Designing an antibody against a bacterial sensory transduction regulator

How can an antibody grip a surface that mixes charged and oily side chains? This site, on a sensory transduction regulator from the Bacteroidota/Chlorobiota group, is largely helical and rich in glutamate and aspartate, with arginines and nonpolar residues among them. Covering such a surface means displacing water, and any polar group buried along the way needs a new partner.

Target sequence: MSHLDYIRTVEDAFKKLGINPNDAKAPIQGAWIFKRGSATIRVMLNSTPTSEGEQKTLAMMAHISEMPRRKQRQFFRRLLEMNSSFITERFEIFDNEIYLTASRYLEGLDSDEVVDMMKEISETADFVDDRIKKEFADAFGPPQPKSKK

Starting antibody Fv: VH: DVQLQESGPSLVKPSQTLSLTCSVTGDSVSSSYWSWIRKFPGNRLEYMGYVDSSRRTNYNPSLKSRISITRDTSKNQYYLDLNSVTTEDTATYYCANLRRYYWGQGTLVTVSA VL: DIVLTQSPATLSVTPGNSVSLSCRASQSVYIALHWYQQKSHESPRLLIKYIDVLESGIPSRFSGSGSGTDFTLSINSVETEDFGMYFCQQQHRGQITFGGGTKLEIK

HC and LC denote the antibody's heavy and light chains, each numbered sequentially. All structures and binding verdicts here come from computation, not from experiment. Each round tests a mutation against the reference, the best design so far.

1. What does HC Ser31Thr do in CDR-H1? Prediction: binding is about the same, and the reference stands. Serine rests against target Asp116, while threonine, with its extra methyl group, rests against Glu113. HC Arg99 also loses a salt bridge to target Glu120. Contacts move around with no net benefit.

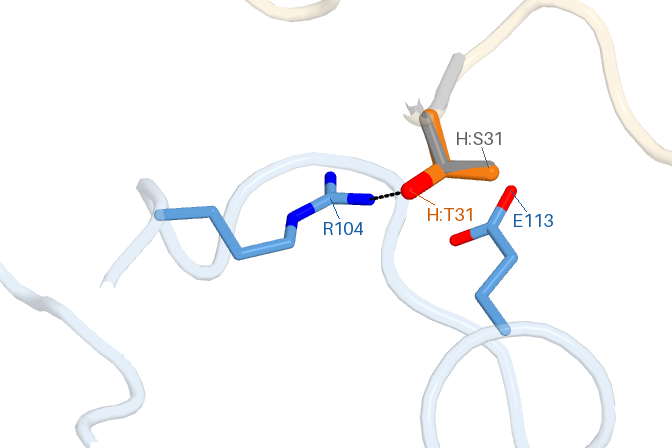
HC Ser31Thr near target Arg104 and Glu113, with the old binder overlaid on the new pose, the old side chain gray, the new one orange and target residues blue. Throughout, dashed lines are the polar contacts of just the one model drawn; only those that persist from model to model count as bonds in the text.

2. How does LC Gln91Leu fare in CDR-L3? Prediction: it comes out ahead and becomes the reference. Glutamine hydrogen-bonds to the backbone of target Ser85, whereas leucine lies against Ser85, Phe86 and Ile87. Covering this largely nonpolar stretch is probably worth more than the lost bond. Elsewhere, HC Ser28 gains a hydrogen bond and packing with target Glu113, though HC Asp27 nears the like-charged Asp116.

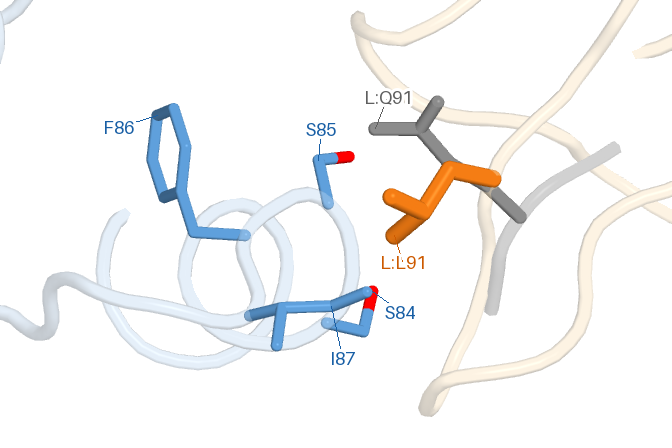
LC Gln91Leu with target Ser84, Ser85, Phe86 and Ile87.

3. What follows from LC Tyr50Gln in CDR-L2? Prediction: the mutation is expected to hurt. Tyrosine lies against target Phe127, and with glutamine the complex has no reliable modelled arrangement. A flexible amide is likely a poor substitute for a broad ring beside an aromatic partner.

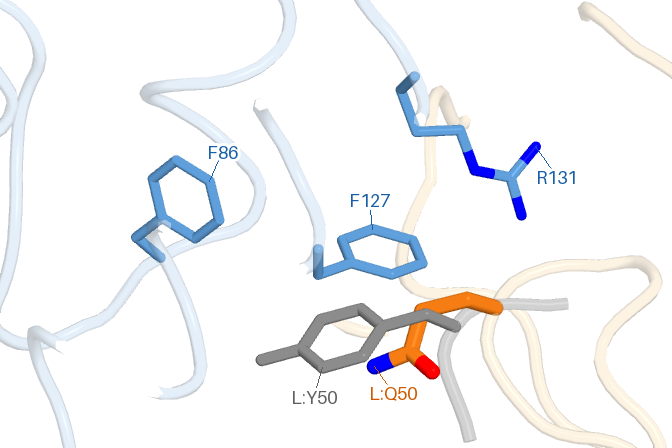
LC Tyr50Gln with target Phe86, Phe127 and Arg131.

4. What about HC Tyr50Asp in CDR-H2? Prediction: this design binds worse. The tyrosine covers target Ile87, but aspartate keeps no consistent contact. The antibody shifts, HC Ser28 leaves target Glu113, and HC Asp27 moves away from Asp116. A short, charged side chain presumably cannot shelter isoleucine as the ring does.

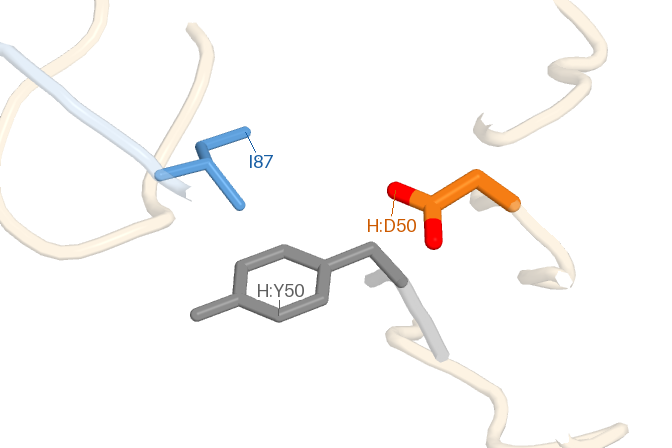
HC Tyr50Asp with target Ile87.

5. Where does HC Arg99Asn, in CDR-H3, leave the design? Prediction: it comes out behind. Arginine forms a salt bridge with target Glu89, lies along Glu120, and hydrogen-bonds to that residue's backbone and to Thr124. Asparagine only grazes Glu120, and LC Ile31 loses touch with target Arg131. Both reach and positive charge seem useful here, though this mutation cannot separate them.

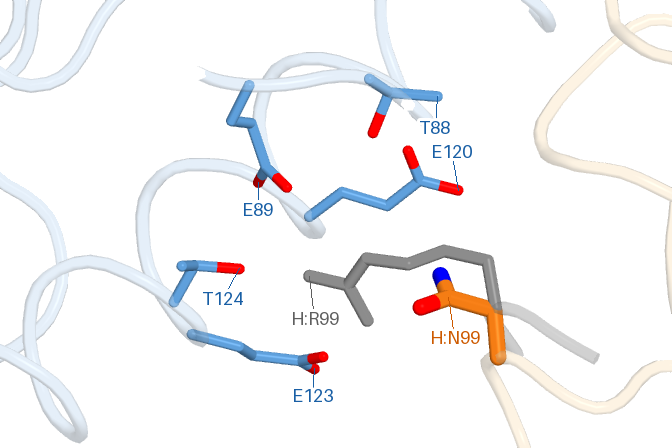
HC Arg99Asn with target Glu89, Glu120, Glu123 and Thr124.

6. What is the effect of LC Leu91Asn? Prediction: the design binds far worse. Leucine's packing against target Ser85, Phe86 and Ile87 gives way to a complex that cannot be placed with confidence. Asparagine is similar in size but polar, and it is shorter than the original glutamine. It may offer neither the oily surface of one nor the hydrogen-bonding reach of the other.

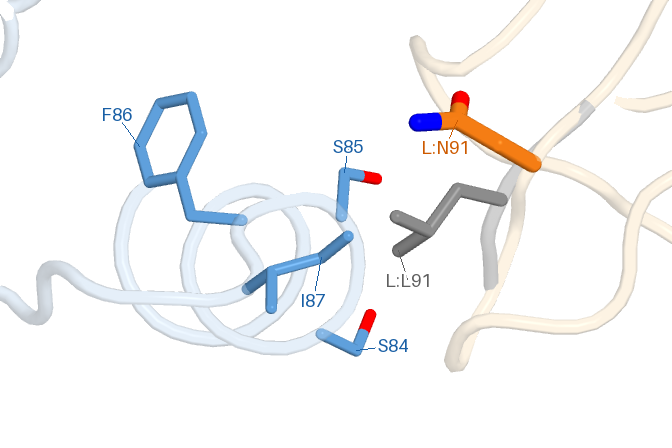
LC Leu91Asn with target Ser84, Ser85, Phe86 and Ile87.

7. How does LC Ile51Ser play out in CDR-L2? Prediction: it is expected to hurt greatly. Isoleucine only brushes target Arg131, yet serine leaves the binding geometry uncertain. So light a contact does not explain the loss. Isoleucine may instead support the loop that carries LC Tyr50 and Asp52.

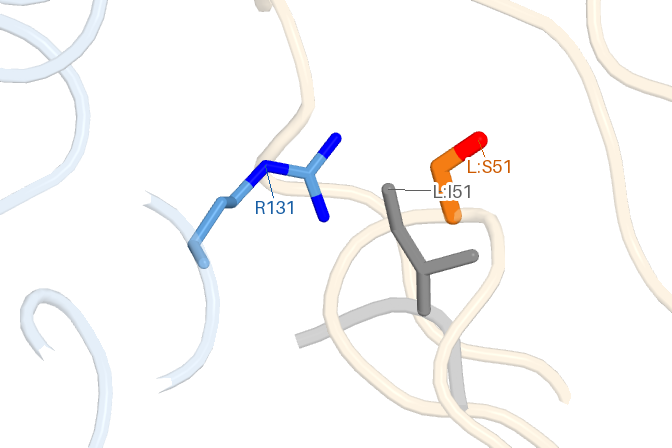
LC Ile51Ser with target Arg131.

8. What does LC Gly94Ala bring to CDR-L3? Prediction: it finishes about level, so glycine stays. Glycine skims target Ser84 and Ile87, and alanine skims only Ile87. HC Ser28 loses its contacts with target Glu113, and LC Lys49 its salt bridge with Glu123. The methyl group appears to fit without adding grip.

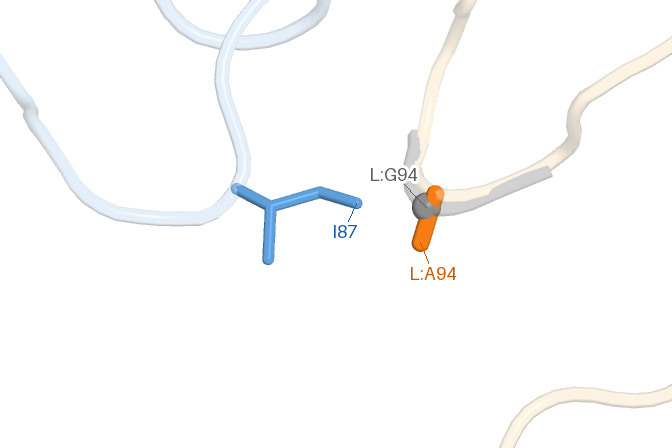
LC Gly94Ala with target Ile87.

9. And LC Gly94Pro, at the same position? Prediction: it falls far behind. Glycine's faint contacts with target Ser84 and Ile87 are too marginal to explain why no dependable pose remains. Since alanine is tolerated, proline's constrained backbone is the likelier cause, perhaps distorting the loop that presents LC Leu91.

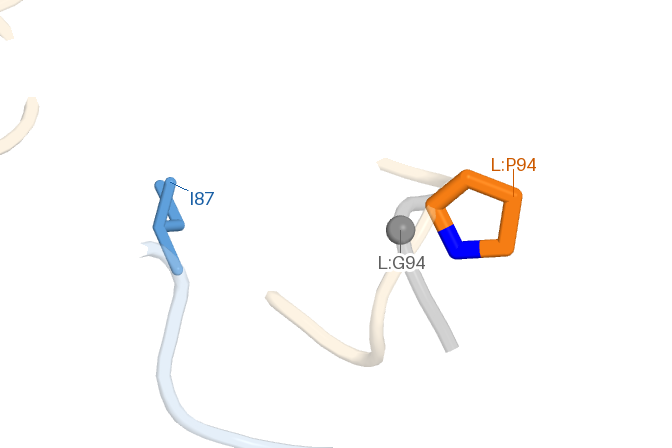
LC Gly94Pro with target Ile87.

10. What happens with LC Tyr30Pro in CDR-L1? Prediction: the design binds far better and becomes the reference. Tyrosine rests against target Glu81. Proline keeps that contact and adds a hydrogen bond from its backbone to target Arg78. Some packing disappears, between LC Ile31 and target Ser85 and Phe86, and between HC Ser28 and target Glu113. Proline may hold the loop in a shape that presents its carbonyl to the arginine, although the contacts alone hardly account for so large a gain.

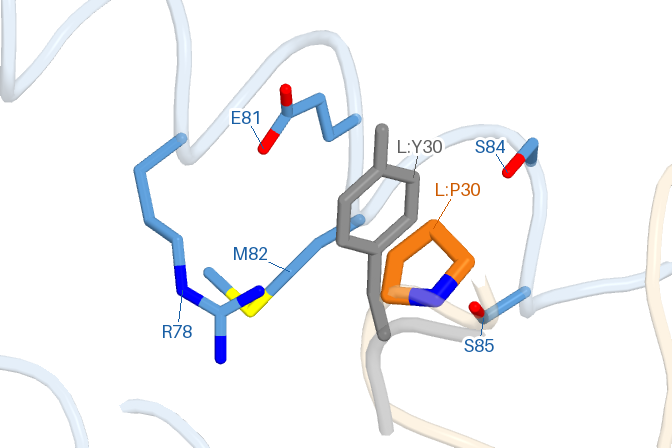
LC Tyr30Pro with target Arg78, Glu81, Met82, Ser84 and Ser85.

11. How does HC Ser31Thr behave in the present reference? Prediction: it makes no real difference and is not kept. As in round 1, serine's contact with target Asp116 is exchanged for threonine's with Glu113. Either small hydroxyl side chain seems to suit this acidic patch.

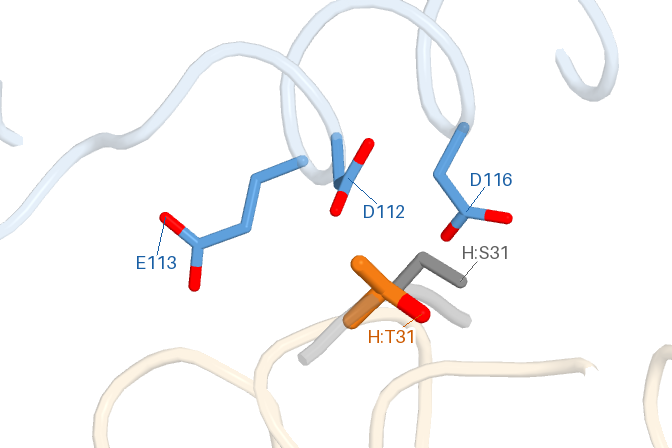
HC Ser31Thr with target Asp112, Glu113 and Asp116.

12. What comes of HC Arg100Lys in CDR-H3? Prediction: it is expected to help, and this design is the new reference. Arginine just grazes target Lys119, a like charge, while lysine forms a salt bridge with Asp116. HC Ser32 gives up a hydrogen bond to target Glu120. Because the charge is unchanged, the benefit probably lies in where the slimmer side chain can put it.

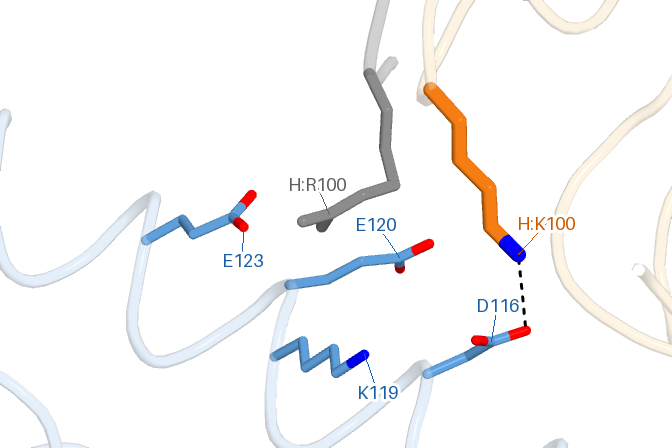
HC Arg100Lys with target Asp116, Lys119, Glu120 and Glu123.

13. What does LC Glu55Asp do in CDR-L2? Prediction: binding is essentially unchanged, and glutamate stays. Neither residue maintains contact with the target, so shortening the side chain while keeping its charge has little to act on.

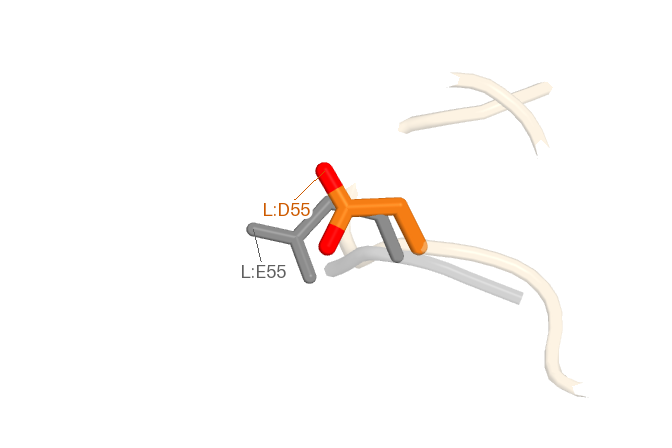
LC Glu55Asp, with no target residue near enough to be drawn.

14. How does HC Ser28Glu fare in CDR-H1? Prediction: it roughly ties with the reference and is set aside. Serine has no lasting target contact in this reference. Glutamate reaches target Asp112 and lies against it, but brings negative charges together. The added packing and the repulsion may cancel.

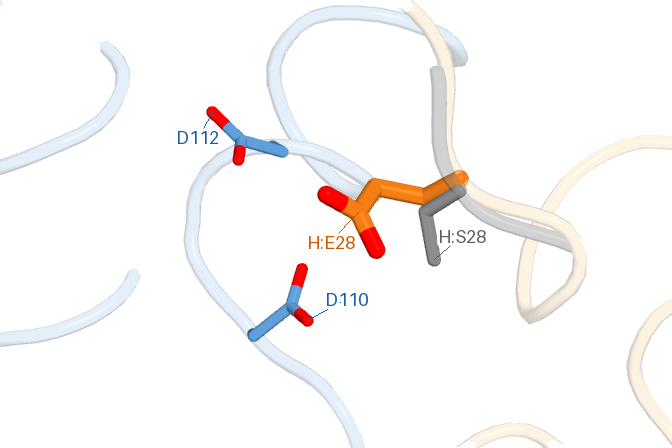
HC Ser28Glu with target Asp110 and Asp112.

15. What results from LC Gly94Glu? Prediction: it is expected neither to help nor to hurt, so the reference holds. Glycine now has no persistent target contact, and glutamate only skims target Ser84 and Ile87. Together with alanine, this suggests room for a side chain but little for it to engage.

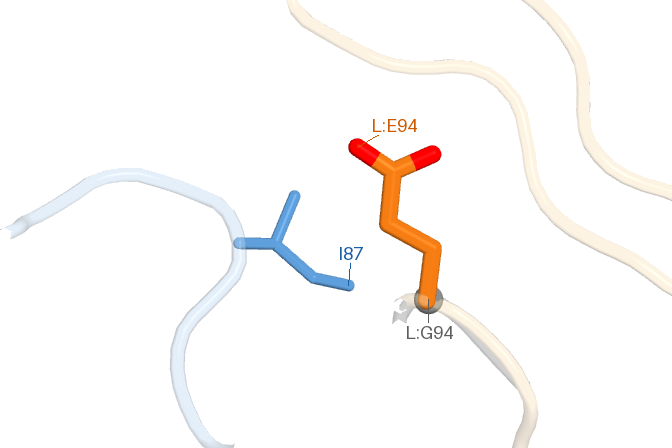
LC Gly94Glu with target Ile87.

The best design is that of round 12, carrying LC Gln91Leu + LC Tyr30Pro + HC Arg100Lys. It is predicted to bind far better than the starting antibody, with moderate confidence in the modelled interface.

Final design: VH: DVQLQESGPSLVKPSQTLSLTCSVTGDSVSSSYWSWIRKFPGNRLEYMGYVDSSRRTNYNPSLKSRISITRDTSKNQYYLDLNSVTTEDTATYYCANLRKYYWGQGTLVTVSA VL: DIVLTQSPATLSVTPGNSVSLSCRASQSVPIALHWYQQKSHESPRLLIKYIDVLESGIPSRFSGSGSGTDFTLSINSVETEDFGMYFCQQLHRGQITFGGGTKLEIK

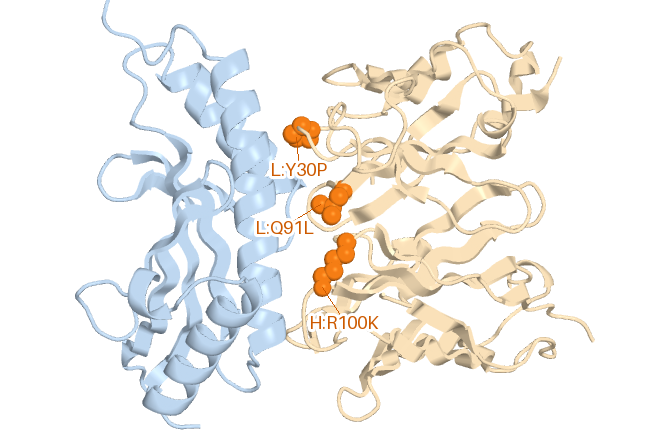
The final complex, with the target pale blue, the antibody pale orange and side chains that differ from the start shown as orange spheres.

What, then, does this target want? The predictions favor nonpolar cover for its Phe86, Ile87 and Phe127, supplied by leucine at LC 91 and tyrosines at LC 50 and HC 50. HC Tyr33 and LC Ile31 add to that cover in the model, though neither is varied. On the acidic side, they favor long, positive side chains in CDR-H3: HC Arg99 for target Glu89, Glu120 and Thr124, and HC Lys100 for Asp116. They also favor proline at LC 30, beside target Arg78 and Glu81. The untested LC Asp52 pairs with target Arg131, and the CDR-L3 backbone hydrogen-bonds to Ser84.

The predictions argue against the polar replacements tried at LC 91 and either tyrosine 50, against asparagine at HC 99 and serine at LC 51, and against proline at LC 94. The substitutions tried at HC 28, HC 31 and LC 55, like alanine or glutamate at LC 94, offer no expected gain.